The target is a head-tail adaptor protein. The site considered here spans several strands and nearby loops, mixing hydrophobic side chains with charged ones.

Target sequence: MNLVFLDPGKLTARLELEMRTEMPDGQGGALESWAVLRSLWAAIEPVSEAFHERASAEGVTITHRVWLTWRSDIAAGMRFRKGRRILGIRTAMDPDETRRFIVCRCEEESL

The binder is a nanobody, numbered sequentially along its chain, and starts as: QVQLQESGGGLVQAGGSLRLSCTTSGFTFSTGTSSWFRQAPGEEREFVGAIDLDDGSTDYADSVKGRFTISRDNAKNTFYLQMNSLKTEDTAVYYCARMAASSRGYNYLVWGQGTQVTVSS

Structure prediction before any mutation:
């Protein structure tokens, strides 16, 4: 068994976890937008430049791994926000199946 | 299908207190995040705070920290927003929101209808 170790003292980044929602537009319709679900402490780990290279046919490059204490409500399609930085969640998994941590593989939006 | 109903809104003097309730129906109360938002006239809806049903942790917007508290009563499928030291700037329609899981393997946010809170000077 290959246990994963994360120093809790490394959870030093405050991120907003966001998900898509529909909001009233004031005219009887609705707009898709992002709503903050909550904020969380996390560790943001950049992935090396060599691992940023991906086949352009997929159009997705993992730029960061984001580590959190385990929670049931994180999934692909959500995103993290830190100020103006947006980290799209592409995968979320329990790295050793012990329900101690969750690792989100993220792509930062280059805006 | 999850449904949310807010209650407890009303008129209150500045410096006063008010407790809002959000009652859920359905079977999704046991996990996920439940949140409060507010919207003043002409403003975008803003995050107020949240509670994580997995570990009971809470999170609050800076503008309400120390004054507002979120709690829950699982037996009643209800969570609360206790608002203390109210200011006129807290005047808004307050919404509860709740993440719901779908059988299609994605989560979405469900909203209540809102309750008006008016803080007078």
């Amino acid at each position: 068994m290959n246990l994963v170790f994360l120093d809790p003292g490394k959870l030093t980044a405050r991120l907003e976890l966001e998900m898509r929602t529909e909001m009233p537009d004031g005219q009887g319709g609705a707009l898709e937008s992002w709503a903050v679900l909550r904020s969380l402490w996390a560790a943001i780990e950049p992935v090396s430049e060599a691992f940023h290279e991906r086949a352009s046919a997929e159009g997705v490059t993992i730029t960061h791994r984001v580590w959190l204490t385990w929670r049931s409500d994180i999934a692909a399609g959500m995103r993290f926000r830190k100020g103006r930085r947006i980290l799209g969640i592409r995968t979320a998994m329990d790295p050793d199946e012990t329900r101690r941590f969750i690792v989100c593989r993220c792509e930062e939006e280059s805006l | 299908q999850v449904q949310l109903q807010e209650s407890g809104g009303g008129l209150v003097q500045a410096g006063g207190s008010l407790r809002l309730s959000c009652t859920t129906s359905g079977f999704t109360f046991s996990t996920g995040t439940s949140s409060w938002f507010r919207q003043a006239p002409g403003e975008e809806r803003e995050f107020v705070g949240a509670i994580d049903l997995d570990d009971g942790s809470t999170d609050y917007a800076d503008s309400v920290k120390g004054r507002f508290t979120i709690s829950r009563d699982n037996a009643k499928n209800t969570f609360y927003l206790q608002m203390n030291s109210l200011k006129t700037e807290d005047t808004a329609v307050y919404y509860c929101a709740r993440m719901a899981a779908s059988s299609r393997g994605y989560n979405y946010l469900v909203w209540g209808q809102g309750t008006q809170v008016t803080v007078s000077s």

All structures and binding effects described here, however plausible, are computed rather than measured. Each variant is built on and compared with the template, the best design so far.

## Variant 1: Met99Gln

With Met99Gln in CDR3, predicted binding weakens. The methionine rests against target Met19 and Asp73, whereas the variant has no reliable pose. A polar amide probably suits the surface of target Met19 less well than a thioether does.

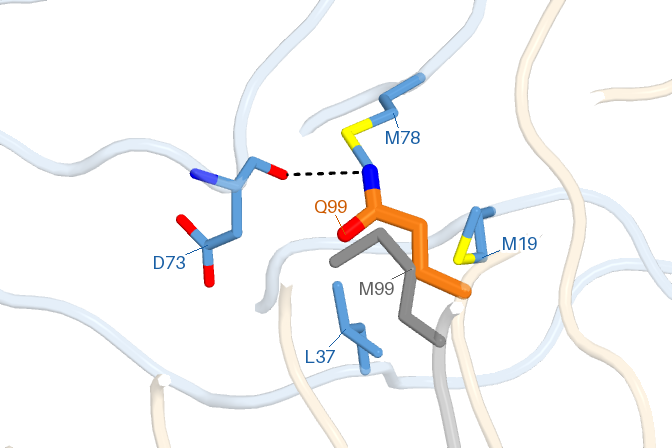
Met99Gln is shown near target Met19, Leu37, Asp73 and Met78, with the old side chain gray, the new one orange and target residues blue. In every panel, a dashed line is a polar contact in that particular model; the text counts only contacts that most of the models share.

## Variant 2: Asp59Gly

The Asp59Gly variant's modelled engagement with the target fades sharply. This CDR2 aspartate forms a salt bridge with target Arg14, lies against Arg38 and hydrogen-bonds to Ser39. Glycine has no side chain to supply these interactions, which may explain why no dependable pose emerges.

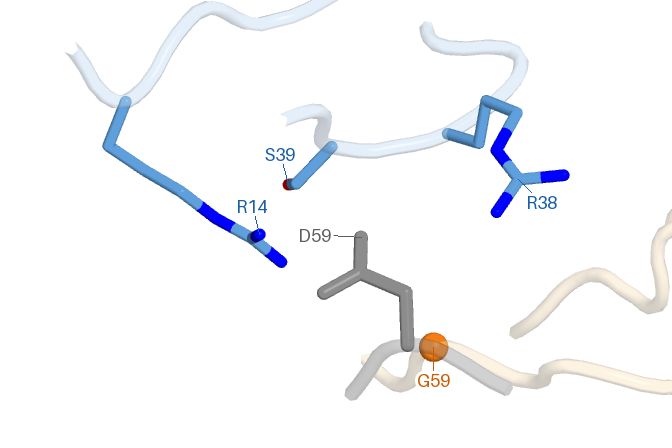
Asp59Gly is shown with target Arg14, Arg38 and Ser39.

## Variant 3: Tyr108Leu

The binder with Tyr108Leu is a stronger predicted hit than the template. The CDR3 tyrosine only grazes target Met19, while leucine settles against target Arg20 and Glu22. Binder Thr33 also gains contact with target Arg38. The smaller, branched side chain seems to fit the aliphatic stems of the charged residues beside it. Tyr108Leu is carried forward.

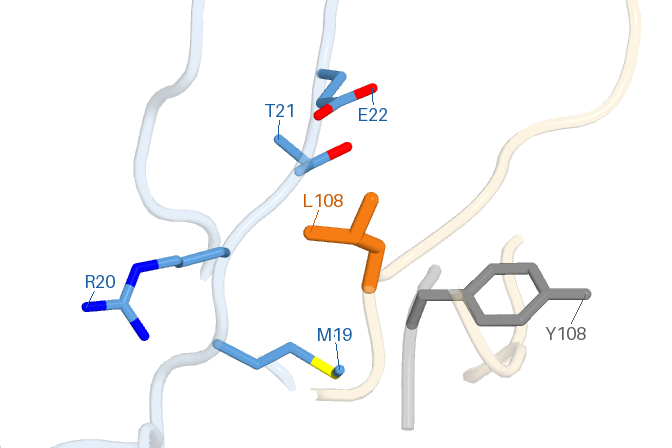
Tyr108Leu is shown with target Met19, Arg20, Thr21 and Glu22.

## Variant 4: Ser102Asp

With Ser102Asp in CDR3, computed binding weakens greatly. The serine has no lasting target contact and the variant cannot be placed reliably, so the contacts do not explain the loss.

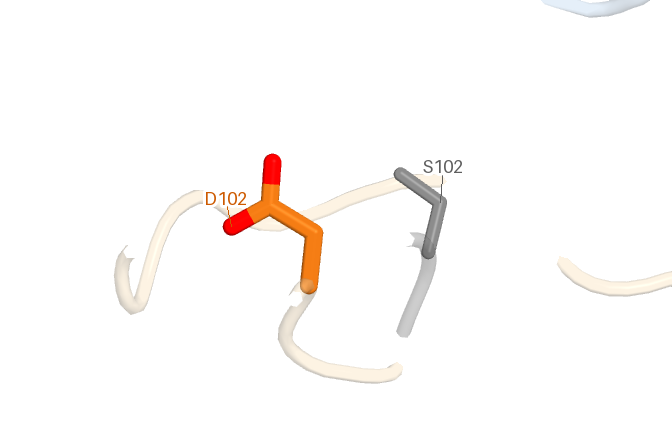
Ser102Asp is shown with no target residue close enough to draw.

## Variant 5: Asp54Val

The Asp54Val variant's engagement is predicted to fall steeply. The CDR2 aspartate hydrogen-bonds to target Ser72, and the variant finds no convincing pose. Valine's side chain cannot make that bond, which may matter in this template.

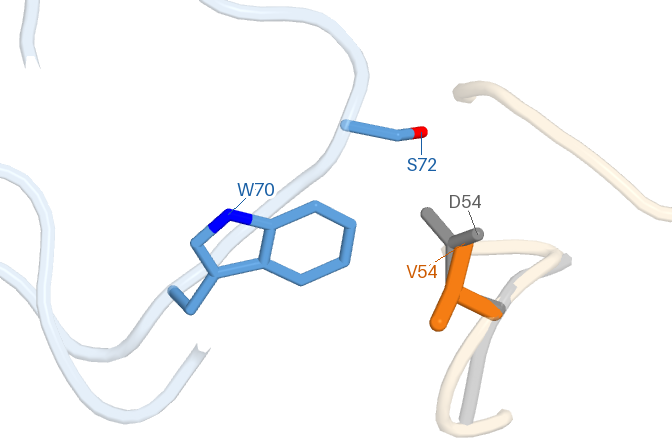
Asp54Val is shown near target Trp70 and Ser72, with the variant laid onto the earlier design's pose.

## Variant 6: Thr31Ser and Tyr106Leu

The binder with Thr31Ser and Tyr106Leu is a weaker predicted hit than the template. In CDR1, Thr31 brushes target Ser72, and in CDR3, Tyr106 lies against target Arg20 and hydrogen-bonds to Glu32. Neither replacement keeps a steady contact. The tyrosine looks like the greater loss, but this variant cannot separate the changes.

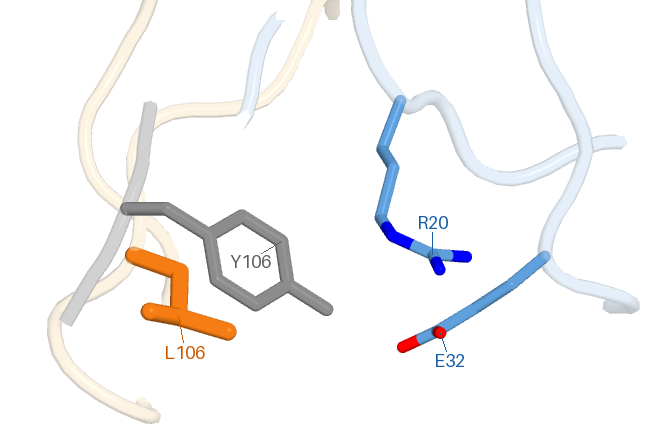
Tyr106Leu is shown with target Arg20 and Glu32.

## Variant 7: Thr31Ser and Ala101Tyr

With Thr31Ser and Ala101Tyr, modelled binding weakens. Binder position 31 skims target Ser72 before and after, and CDR3 position 101 makes no stable contact as either residue. These contacts leave the decline unexplained.

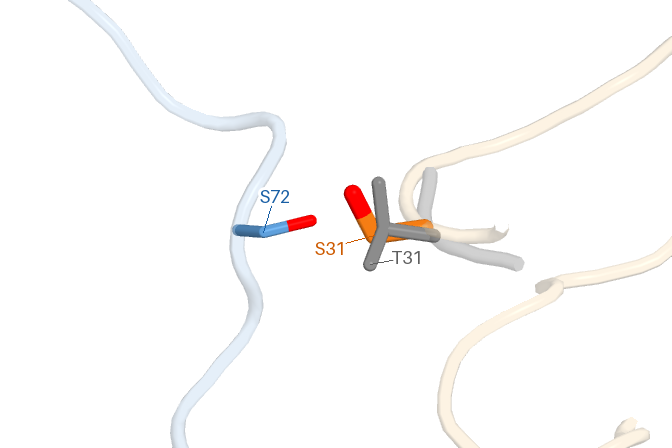
Thr31Ser is shown beside target Ser72.

## Variant 8: Thr31Ser

The Thr31Ser variant's predicted engagement remains about steady. Both residues touch target Ser72 only lightly, so the threonine methyl appears dispensable. This points to the accompanying changes as the cause of the two preceding losses. The template keeps Thr31.

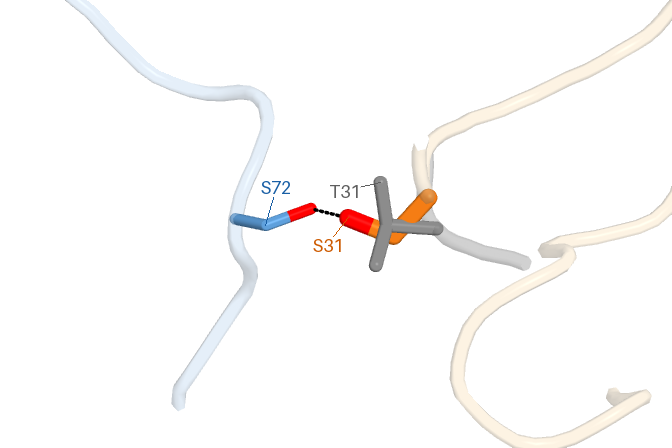
The Thr31Ser change is drawn with target Ser72.

## Variant 9: Thr33Ala

The binder with Thr33Ala is a far weaker computed hit than the template. This CDR1 threonine sits against target Leu37 and Arg38 and hydrogen-bonds to Arg71 and Asp73. The variant has no trustworthy pose. Alanine lacks the hydroxyl and some of the bulk that apparently let threonine bridge a target strand and loop.

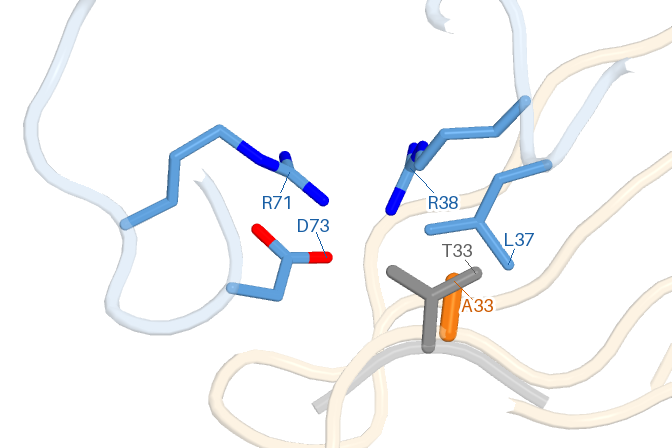
Thr33Ala is shown with target Leu37, Arg38, Arg71 and Asp73.

## Variant 10: Tyr106Leu

With Tyr106Leu alone, predicted binding weakens. Leucine keeps neither the contact with target Arg20 nor the hydrogen bond to Glu32, suggesting that the ring's reach and hydroxyl are useful. Elsewhere, binder Phe37 and Phe47 gain contact with target Val36 and Leu37, respectively, while binder Thr33 and Asp59 lose contact with target Arg38.

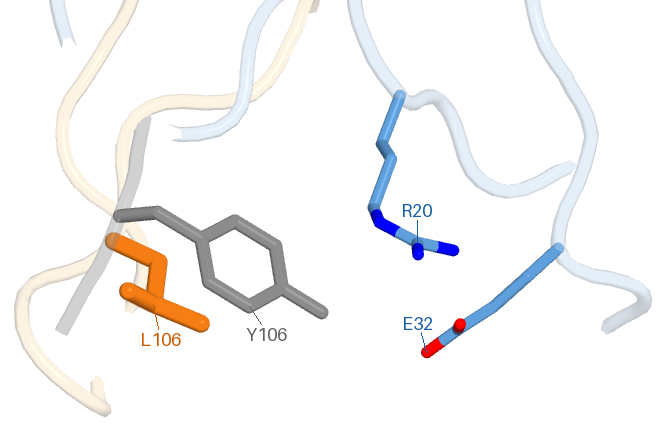
Tyr106Leu is drawn beside target Arg20 and Glu32.

## Variant 11: Ala101Tyr

The Ala101Tyr variant's modelled engagement fades. Neither residue contacts the target consistently, but binder Arg104 loses its salt bridges to target Glu22 and Glu32, and binder Tyr106 leaves target Arg20. The bulky ring may reshape CDR3 and displace these neighbors.

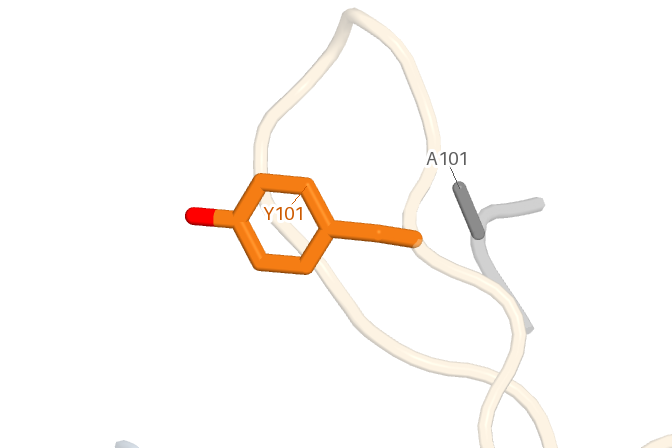
Ala101Tyr is shown with no target residue within drawing range.

## Variant 12: Ser35Asn

The binder with Ser35Asn is predicted to be a stronger hit than the template. The CDR1 asparagine preserves serine's hydrogen bond to the backbone of target Leu37 and adds packing against that residue. Binder Leu109 also reaches target Leu37, while binder Thr33 gives up its packing against target Leu37 and Arg38. A longer polar side chain may fill this space better. Ser35Asn joins Tyr108Leu in the template.

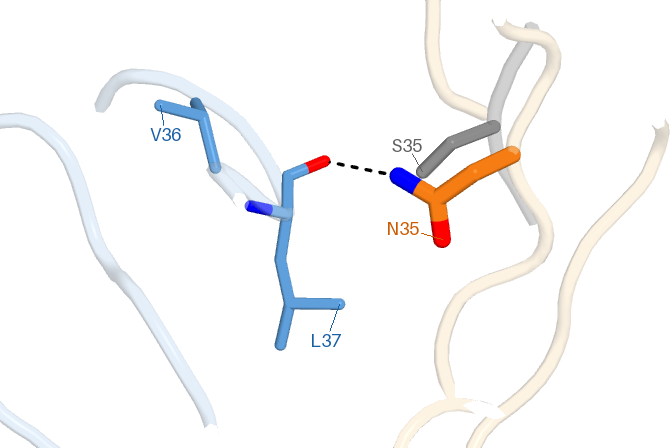
Ser35Asn is shown with target Val36 and Leu37.

## Variant 13: Gly32Glu

With Gly32Glu in CDR1, computed binding drops sharply. Glycine lightly touches target Ser72 and Asp73, while glutamate grazes only Ser72. So small a difference hardly explains the loss, although repulsion from target Asp73 or strain in the binder backbone could.

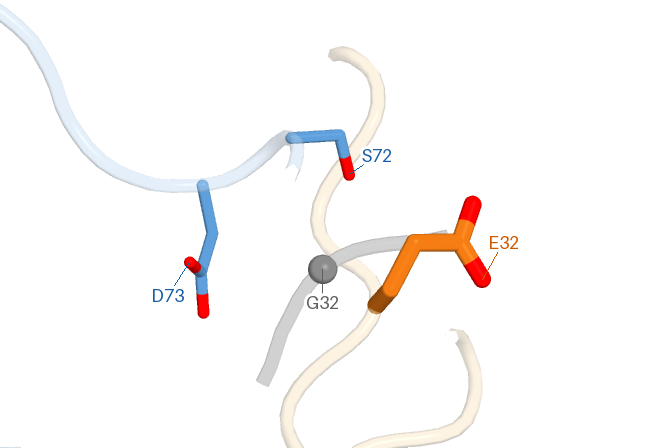
Gly32Glu is shown with target Ser72 and Asp73.

## Variant 14: Met99Gln and Arg104Ser

The engagement of the variant carrying Met99Gln and Arg104Ser is expected to fade. Binder Met99 contacts target Met19, Asp73 and Met78, of which glutamine retains only Met19. Serine at CDR3 position 104 forfeits the salt bridges to target Glu22 and Glu32, and binder Tyr106 loses its hydrogen bond to the latter. Lost packing and lost charge pairing may both contribute, but Arg104Ser is not isolated.

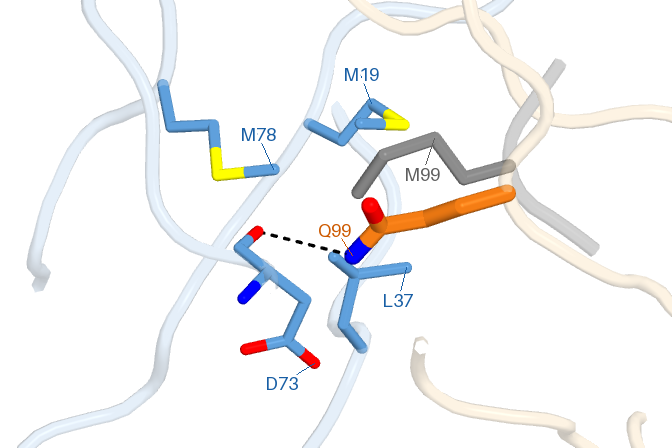
Met99Gln is shown with target Met19, Leu37, Asp73 and Met78.

## Variant 15: Asp54Val and Asn107Pro

The binder with Asp54Val and Asn107Pro is a stronger modelled hit than the template. Valine trades hydrogen bonds to target Ser72 for packing against Trp70 and Ser72. In CDR3, proline rests on target Met19, where asparagine only skimmed Met19 and Arg20.

The backbone of binder Gly32 gains hydrogen bonds to target Ser72, and binder Thr33 now presses against target Asp73. Binder Asn35 loses its contacts with target Leu37, as does binder Phe37 with target Ala35.

Asp54Val alone fares very poorly in an earlier template, so its effect appears to depend on context. Binder Pro107, Asn35 or both may allow a shifted pose that accommodates valine. Both new changes are carried forward, and neither can take sole credit.

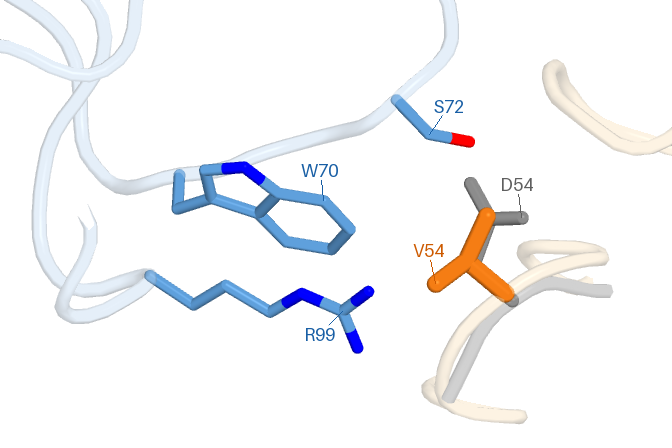
Asp54Val is shown near target Trp70, Ser72 and Arg99, with the old binder laid onto the new pose.

## Variant 16: Leu109Arg

With Leu109Arg in CDR3, predicted binding weakens greatly. The leucine nestles against target Met19 and Leu37 while its backbone hydrogen-bonds to Arg20 and Thr21. The variant has no reliable pose, plausibly because a long, charged side chain is ill suited to this hydrophobic patch.

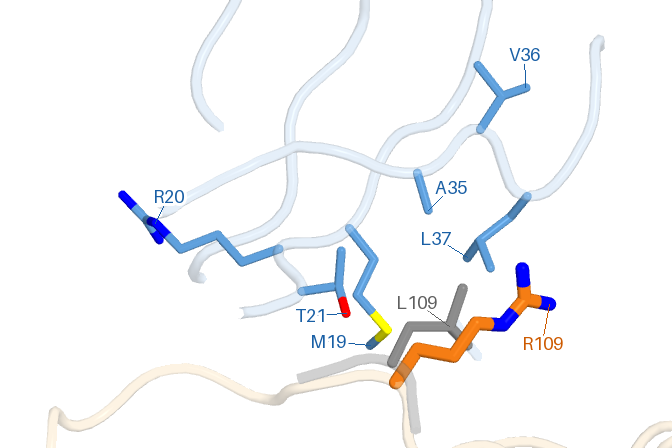
Leu109Arg is shown with target Met19, Arg20, Thr21, Ala35, Val36 and Leu37.

## The resulting design

Variant 15 is the best design overall, carrying Ser35Asn, Asp54Val, Asn107Pro and Tyr108Leu. Its predicted binding is far better than that of the starting design, although confidence in the modelled interface is only moderate.

Final sequence: QVQLQESGGGLVQAGGSLRLSCTTSGFTFSTGTSNWFRQAPGEEREFVGAIDLVDGSTDYADSVKGRFTISRDNAKNTFYLQMNSLKTEDTAVYYCARMAASSRGYPLLVWGQGTQVTVSS

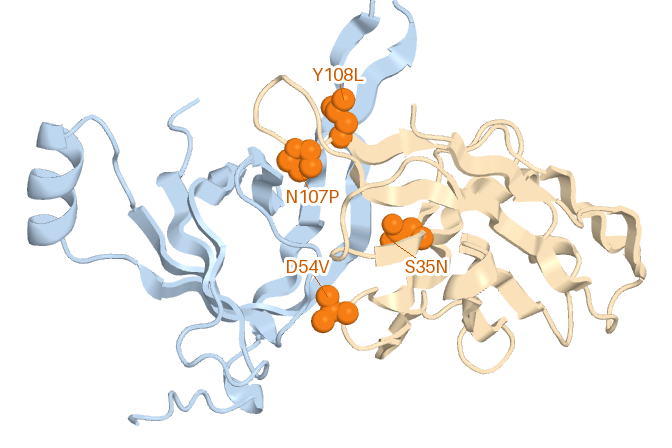
The whole final complex is shown with the target pale blue, the binder pale orange and side chains that differ from the start as orange spheres.

## What this target wants from a binder

In CDR3, the predictions favor nonpolar side chains around target Met19, supplied by binder Met99, Pro107 and Leu109, with Leu108 lying along target Arg20 to Glu22. They also favor keeping binder Tyr106 against target Arg20 and Glu32, and probably the positive charge of binder Arg104 facing target Glu22 and Glu32.

In CDR1, they favor binder Gly32 beside target Ser72, and compact hydrogen-bonding side chains at 33 and 35. Both finally bond to target Arg38, and binder Thr33 also bonds to target Asp73. In CDR2, Val54 against target Trp70 is supported only alongside binder Asn35 and Pro107. Binder Asp59 appears worth keeping, although its early contacts are absent from the final interface.

The predictions disfavor glutamine at binder position 99, arginine at 109, acidic replacements at 32 and 102, a bulky ring at 101, and replacements that remove the hydrogen-bonding side chains at 33, 59 and 106.